The target is a bacterial four-helix bundle protein.

Target sequence: MPESVENLRIWQEGMQLAKDIYRASSSWPKEEVYGLTTQVRRAVVSIPANLAEGVGRGTAAELSRYSRIALGSAYELGTLLRLARDFGYLAHANFEELNVRVSSLAKQISAFISYQEGRK

Starting minibinder sequence: MTIDERFDALLRRIVAAAAEIISAKDALEEMAESGDDDDDIIEELLRRLERASEEYAEAEDEIQELEEQS

Structure prediction before any mutation:
């Protein structure tokens, strides 16, 4: 169990991804403020937030449970980013960079879940 | 504090508030599942949920203000 969530690499990567997605979505049309922009930002924030809750619960079983929720949010984020690209809000090169990072983070979270479930 | 540092601090506040929302909601669900109906505890959890939701919204508003300046 990590002593603090800030020492957890997947949390750090989730925070950096959130920063970059907030900046990327800041220029999206005002019409999306209560639509796609909100959904994308909530999905990316949910990743480190659930990891933090799981760490705070103090057991491997709970950390695995909240990490699974974080993984689901990463998949939702991937879908929302594709939608942003398809609507023209996210340039193709920026989408490719973010998509690689989301996929990589999802794989790391999945591996982390397997590790935690092996600990009981 | 630089604009980047302020943005980073606001994002950390948003993530922390989101975690508090998750924690309070899960605690309320756990009480409902166990049949625990202690009104004082439920009221405290509802207050925690309200405070965290306000912190989330406040930090989001500040980020939107920063975005409008850039």
């Amino acid at each position: 169990m990590p002593e603090s969530v800030e020492n957890l690499r997947i949390w750090q990567e989730g925070m950096q991804l959130a920063k970059d997605i907030y900046r990327a979505s800041s220029s999206w049309p005002k019409e999306e403020v209560y639509g796609l922009t909100t959904q994308v930002r909530r999905a990316v924030v949910s990743i480190p937030a659930n990891l933090a809750e799981g760490v705070g619960r103090g057991t491997a079983a709970e950390l695995s449970r909240y990490s699974r929720i974080a993984l689901g949010s990463a998949y939702e984020l991937g879908t929302l980013l594709r939608l942003a690209r398809d609507f023209g809000y996210l340039a193709h090169a920026n989408f490719e960079e973010l998509n690689v990072r989301v996929s990589s983070l999802a794989k790391q979270i999945s591996a982390f879940i397997s590790y935690q479930e092996g600990r009981k | 504090m630089t604009i980047d540092e302020r943005f980073d601090a606001l994002l950390r506040r948003i993530v922390a508030a989101a975690a508090e929302i998750i924690s309070a909601k899960d605690a309320l669900e756990e009480m409902a599942e166990s049949g625990d109906d202690d009104d004082d505890i439920i009221e405290e959890l509802l207050r925690r949920l309200e405070r965290a939701s306000e912190e989330y919204a406040e930090a989001e508003d500040e980020i939107q203000e920063l975005e409008e300046q850039s």

All structures and binding outcomes described here are computed, and none has been measured.

## Candidate 1

Binder Leu11, which rests in the first helix against target Ala18, Lys19 and Tyr22, is changed to Tyr. In the presence of this substitution, predicted binding appears greatly diminished relative to the starting design, which remains the reference. No reliable complex emerges, suggesting that the larger, more polar ring does not fit the space leucine fills.

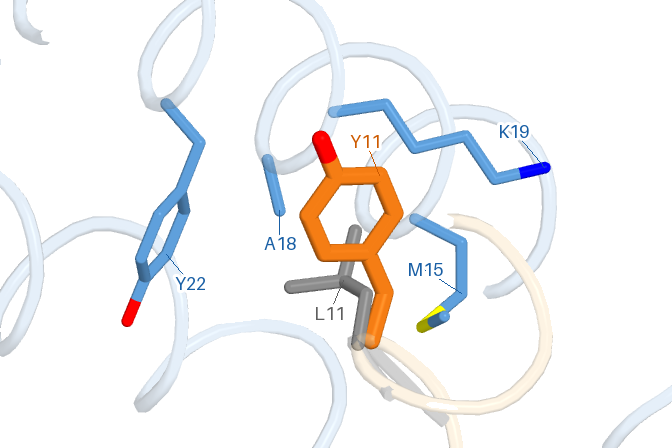
Leu11 to Tyr, with the old side chain gray, the new one orange, and target Met15, Ala18, Lys19 and Tyr22 blue. These views use one predicted model apiece and draw its polar contacts as dashes; the text counts only contacts that most of the models share.

## Candidate 2

Ala19 to Lys is combined with Arg51 to Ala. Binder Ala19 touches target Ala49, while Arg51, in the binder's second helix, has no stable target contact. When both are introduced, the modelled complex is much tighter, and this candidate becomes the reference. Binder Lys19 lies along target Ala49, Ala52 and Glu53 and forms a salt bridge with Glu53. Added packing and charge pairing offer a plausible explanation, although neither substitution is tested alone.

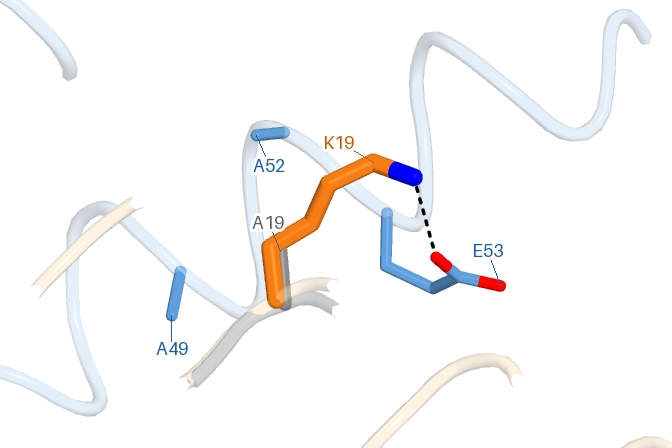
Ala19 to Lys, with target Ala49, Ala52 and Glu53.

## Candidate 3

Binder Ile14, which contacts target Tyr22 and Val45 from the first helix, becomes Asp. In the prediction, this variant looks like a far worse binder than the reference. Its placement is uncertain, probably because burying a carboxylate against these largely nonpolar side chains is costly.

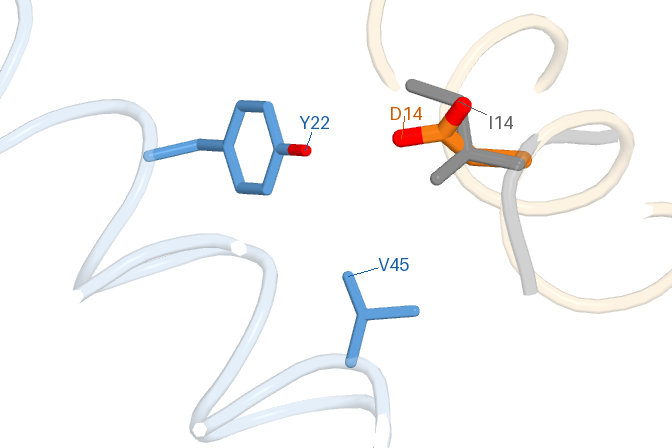
Ile14 to Asp, overlaid on the reference pose, with target Tyr22 and Val45.

## Candidate 4

Asp4 to His and Arg12 to Leu alter the early part of the first helix. Asp4 forms a salt bridge with target Arg23, and Arg12 grazes target Glu6, Trp11 and Met15. With both present, computed binding appears sharply diminished. Leu12 settles against target Trp11 and Met15, but His4 hardly reaches Arg23. The lost charge pair may outweigh the new packing, though the two effects cannot be separated.

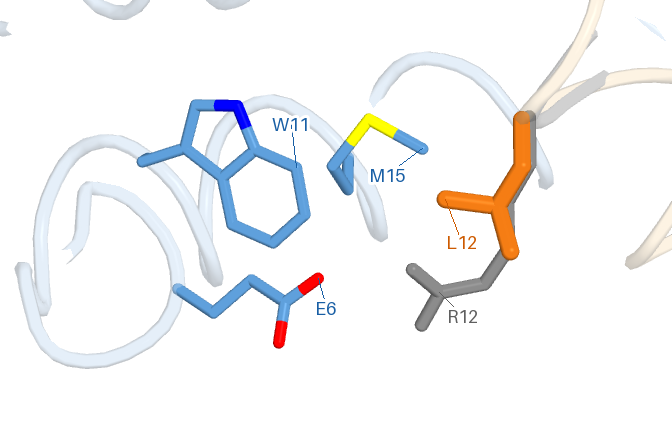
Arg12 to Leu, with target Glu6, Trp11 and Met15.

## Candidate 5

Val15 to Gly removes a first-helix side chain nestled among target Met15, Val45, Pro48 and Ala49. When it is introduced, the predicted complex is much weaker. No dependable binding mode is found. Glycine presumably leaves this hydrophobic patch unfilled and may also loosen the helix.

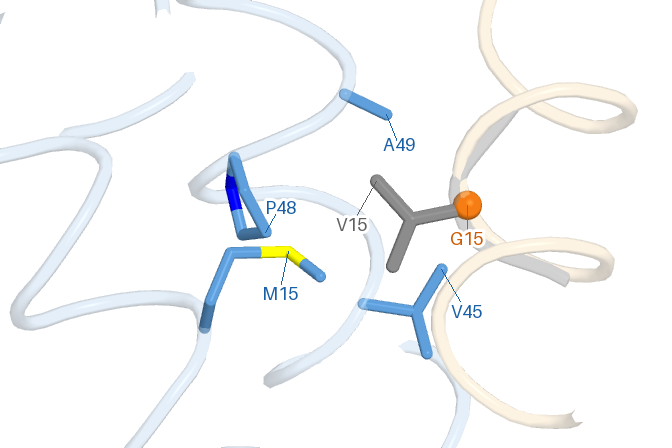
Val15 to Gly, overlaid on the reference pose, with target Met15, Val45, Pro48 and Ala49.

## Candidate 6

Phe7 to Tyr is paired with Asp26 to Lys, far along the same helix. Phe7 lies against target Lys19, Tyr22 and Arg23, while Asp26 touches and hydrogen-bonds to target Tyr66. The variant is predicted to be a far worse binder than the reference, and it cannot be placed reliably. The added hydroxyl may be hard to accommodate, or the lysine may be repelled by nearby target arginines.

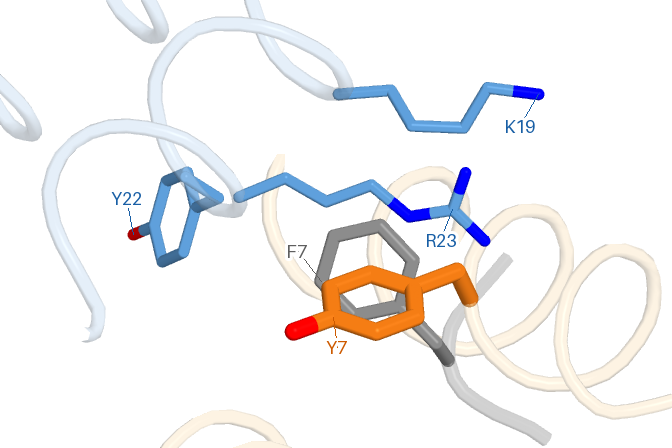
Phe7 to Tyr, with target Lys19, Tyr22 and Arg23.

## Candidate 7

Ile63 to Thr changes a second-helix residue that leans on target Tyr22. In its presence, modelled binding appears diminished. Thr63 still touches the ring, so the likely cost is a polar hydroxyl where hydrocarbon is preferred.

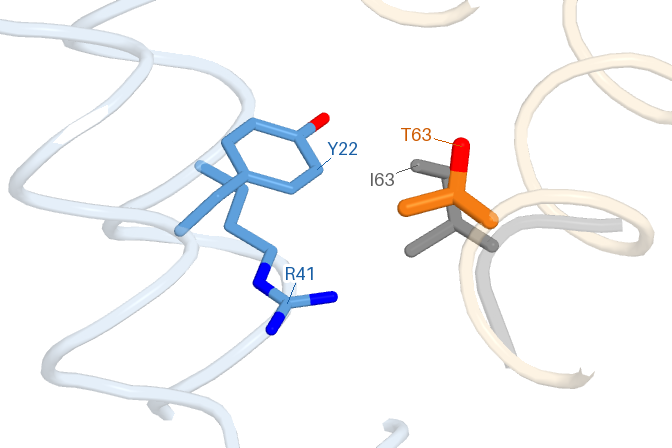
Ile63 to Thr, with target Tyr22 and Arg41.

## Candidate 8

Val15 to Asn returns to the binder position facing target Met15, Val45, Pro48 and Ala49. When asparagine is introduced, the computed complex is much weaker. The binder finds no well-defined position, plausibly because the amide must shed water on a patch offering few hydrogen-bond partners.

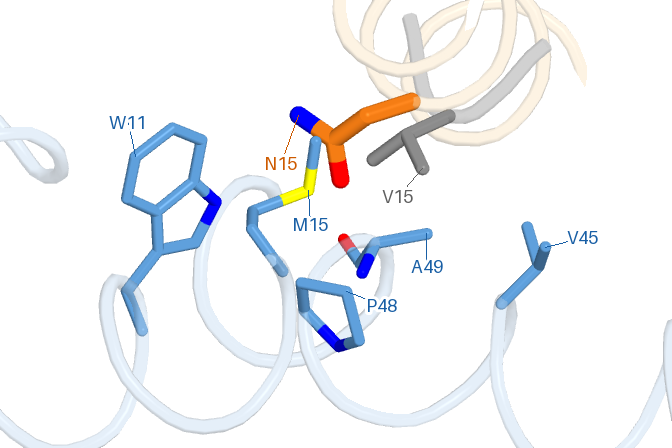
Val15 to Asn, with target Trp11, Met15, Val45, Pro48 and Ala49.

## Candidate 9

Binder Ala27, late in the first helix and only brushing target Arg57, is changed to Leu. As modelled, this variant looks like a much poorer binder than the reference. Leu27 makes the same marginal contact, so the contacts do not explain the loss.

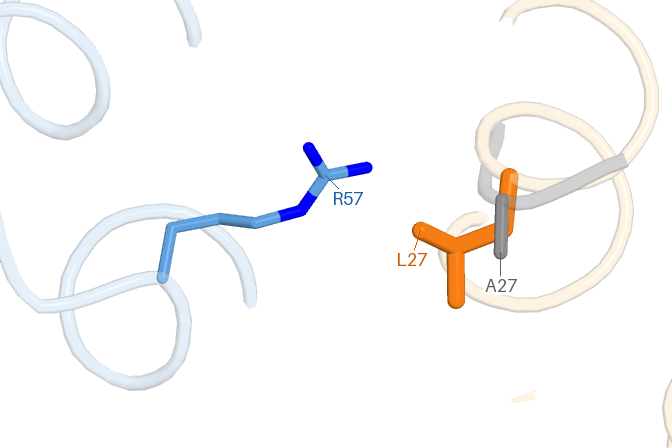
Ala27 to Leu, with target Arg57.

## Candidate 10

Phe7 to Leu accompanies Asp8 to Ser. Phe7 covers target Lys19, Tyr22 and Arg23, and Asp8 forms salt bridges with that lysine and arginine. With both substitutions, predicted binding appears strongly diminished. Leu7 misses Tyr22, and Ser8 offers only a hydrogen bond to target Lys19. Binder Asp4 and Arg12 gain contacts, while binder Leu11, Lys19 and Glu60 lose some packing. Both the missing ring and the missing charge may contribute.

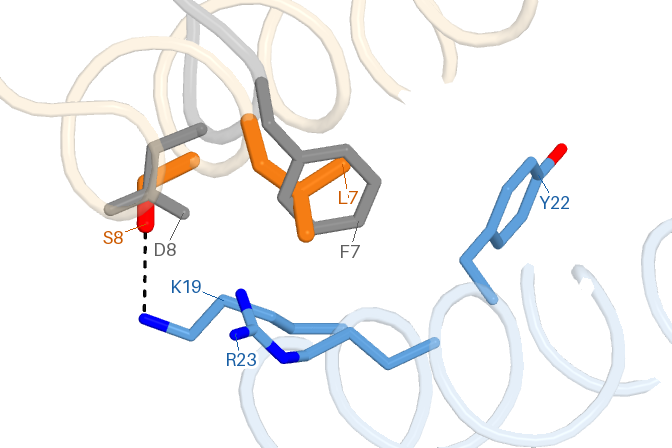
Phe7 to Leu and Asp8 to Ser, with target Lys19, Tyr22 and Arg23.

## Candidate 11

Ile22 to Met and Glu67 to Trp change one residue in each helix. Ile22 contacts target Ala49, Asn50, Glu53 and Tyr66, while Glu67 touches target Ser26 and pairs with Arg41. When both are introduced, the modelled complex is weaker. Met22 retains only Ala49 and Asn50, Trp67 lies against target Arg23 instead, and binder Asp26 and Glu60 lose packing. Poorer fit, the lost salt bridge or both could be responsible.

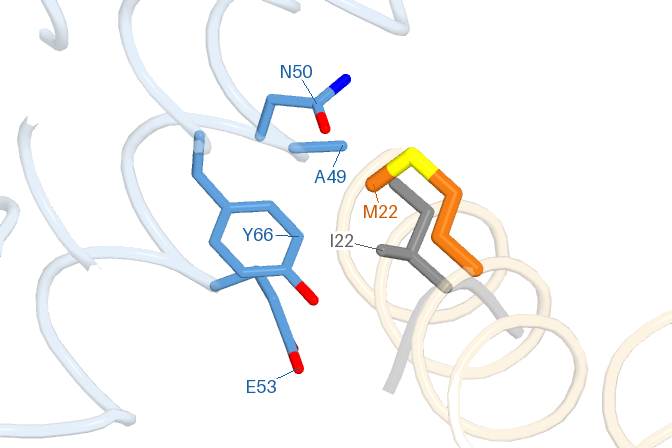
Ile22 to Met, with target Ala49, Asn50, Glu53 and Tyr66.

## Candidate 12

Val15 to Ala shortens the binder side chain that meets target Met15, Val45, Pro48 and Ala49. This variant is expected to bind far less well than the reference, and it yields no trustworthy arrangement. Because alanine is nonpolar and favors helices, the patch seems to need valine's bulk as well as its hydrophobicity.

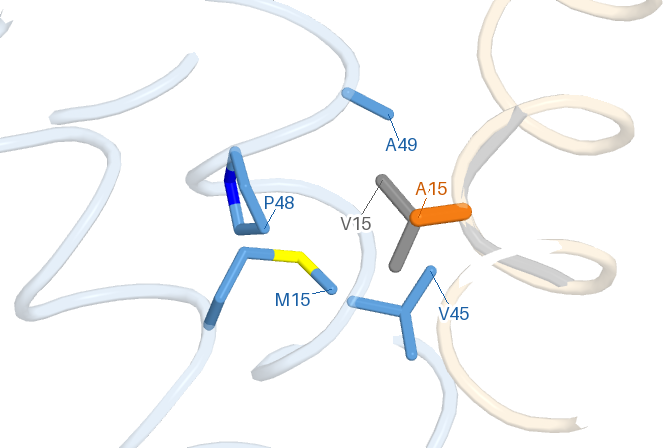
Val15 to Ala, with target Met15, Val45, Pro48 and Ala49.

## Candidate 13

Ile63 to Val trims one carbon from a second-helix residue resting on target Tyr22. In its presence, predicted binding appears enhanced, and this candidate becomes the reference. Val63 keeps the same contact. Valine and threonine are similar in shape, so their opposite outcomes suggest a preference for nonpolar character. The contacts do not explain the advantage over isoleucine.

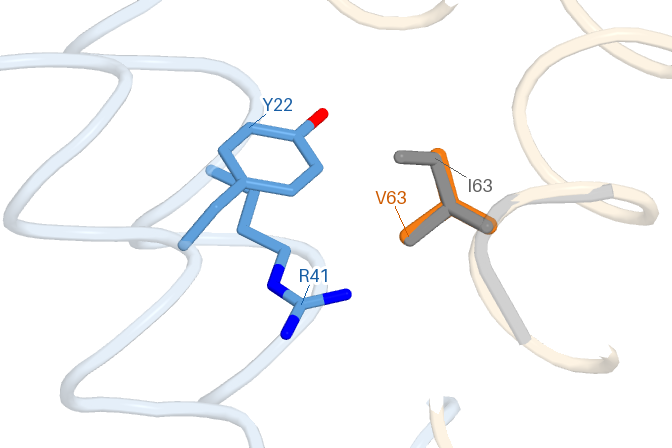
Ile63 to Val, with target Tyr22 and Arg41.

## Candidate 14

Ile14 to Leu moves the branch point of the binder side chain that spans target Tyr22 and Val45. When it is introduced, the computed complex is much weaker. Leu14 loses Val45, and binder Glu60 trades its hydrogen bond and packing with Tyr22 for a salt bridge to target Arg42. This site apparently depends on shape as well as hydrophobicity.

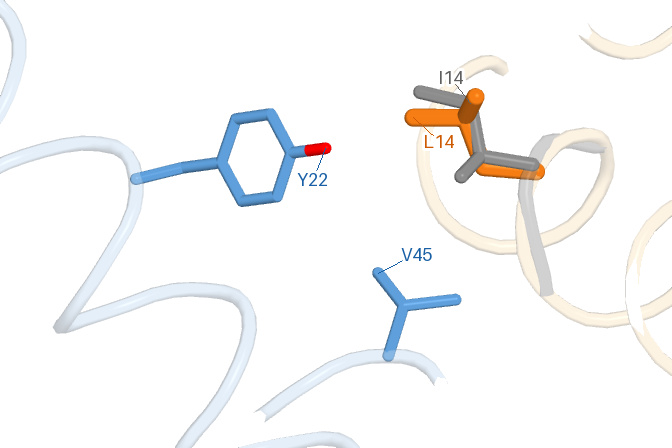
Ile14 to Leu, with target Tyr22 and Val45.

## Candidate 15

Phe7 to Leu is now made alone, replacing the ring that contacts target Lys19, Tyr22 and Arg23. The variant looks, by prediction, like a far worse binder than the reference. Leu7 again misses Tyr22, and binder Leu11 loses target Ala18. This substitution is thus costly even with Asp8 intact, probably because leucine cannot cover the same surface as the flat ring.

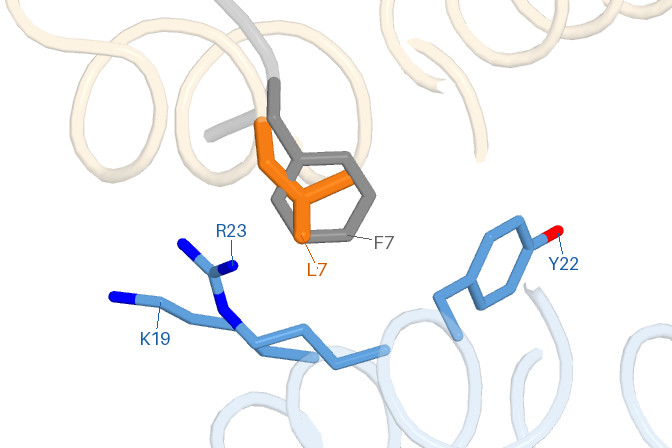
Phe7 to Leu, with target Lys19, Tyr22 and Arg23.

## Candidate 16

Binder Asp4, which in the current reference only skims target Arg23, is changed to Leu. With leucine present, modelled binding appears greatly diminished. Leu4 is equally peripheral, so direct contacts do not account for the result. Longer-range attraction to target Lys19 and Arg23 may be lost, which would also fit the earlier histidine variant.

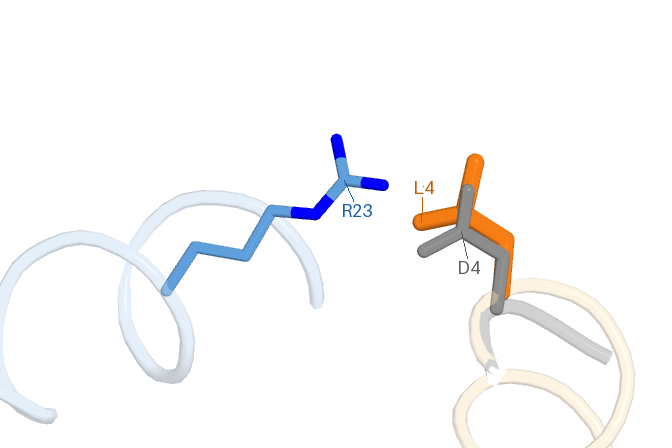
Asp4 to Leu, with target Arg23.

## Candidate 17

Asp26 to Gly is combined with Ala27 to Thr. Asp26 contacts and hydrogen-bonds to target Tyr66, and Ala27 is just within reach of target Arg57. When both are introduced, the predicted complex is about as tight as before, and the reference is retained. Gly26 makes only faint contacts, but Thr27 hydrogen-bonds to Arg57, and binder Ser23 gains a backbone hydrogen bond with the same arginine. These gains may offset the loss at Tyr66.

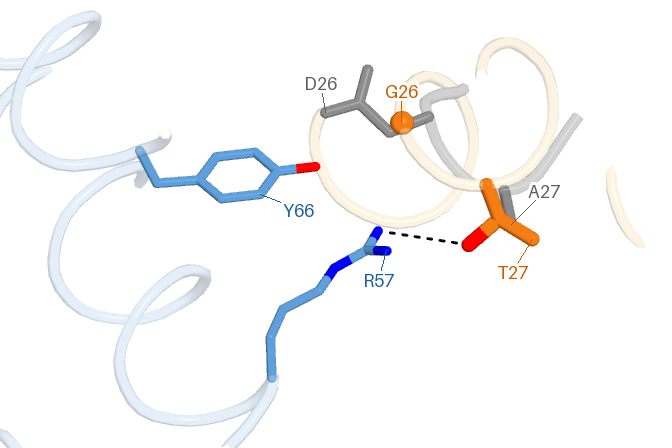
Asp26 to Gly and Ala27 to Thr, with target Arg57 and Tyr66.

## Candidate 18

Asp8 to Ser and Glu30 to Asp lie toward opposite ends of the first helix. Asp8 forms a salt bridge with target Lys19, and Glu30 with target Arg57 and Arg65. The variant is computed to be a much worse binder than the reference. Ser8 keeps only a hydrogen bond to the lysine, and the shorter Asp30 scarcely reaches Arg57. Lost charge pairing is the likely cause, though each site's share is unknown.

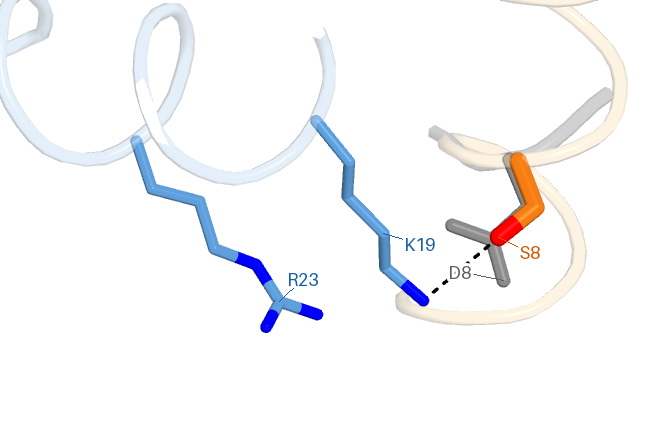
Asp8 to Ser, with target Lys19 and Arg23.

## Final design and target preferences

The best design is candidate 13, which carries Ala19 to Lys, Arg51 to Ala and Ile63 to Val. It is predicted to bind far better than the starting design, through a confidently modelled interface.

Final sequence: MTIDERFDALLRRIVAAAKEIISAKDALEEMAESGDDDDDIIEELLRRLEAASEEYAEAEDEVQELEEQS

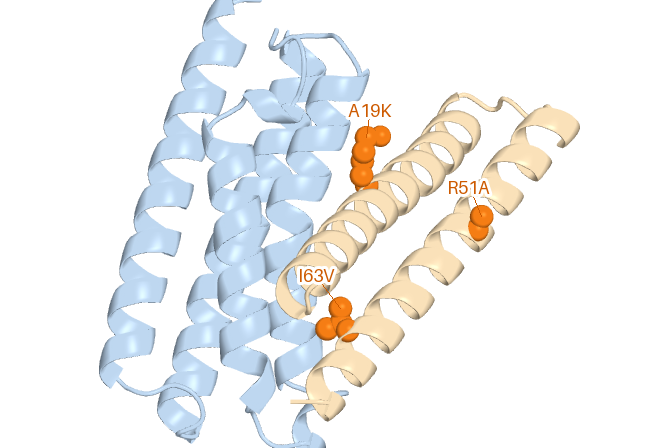
The final complex, with the target pale blue, the binder pale orange and side chains that differ from the start as orange spheres.

The predictions favor a closely fitted nonpolar stripe on the binder's first helix. Phe7, Leu11 and Ile14 gather around target Tyr22, and Val15 fills the patch around target Met15, Pro48 and Ala49. The preferred side chains are a phenyl ring at position 7, leucine at 11 and beta-branched hydrocarbons at 14 and 15, with Ile22 extending the stripe. From the second helix, a small nonpolar Val63 and a hydrogen-bonding Glu60 also meet target Tyr22.

Around this core, the favored design matches the target's charges. Binder Asp8 pairs with target Lys19, binder Glu30 with target Arg57 and Arg65, binder Glu67 with target Arg41, and binder Lys19 with target Glu53, although these positions are tested only in paired substitutions. Binder Asp26 appears replaceable, at least by glycine alongside Thr27.

The predictions disfavor polar residues at binder positions 14, 15 and 63, anything smaller than valine at 15, tyrosine at 11, and even the seemingly mild change to leucine at 7 or 14. They also disfavor leucine at peripheral positions 4 and 27, so sparse contact does not mean that a position is free to vary.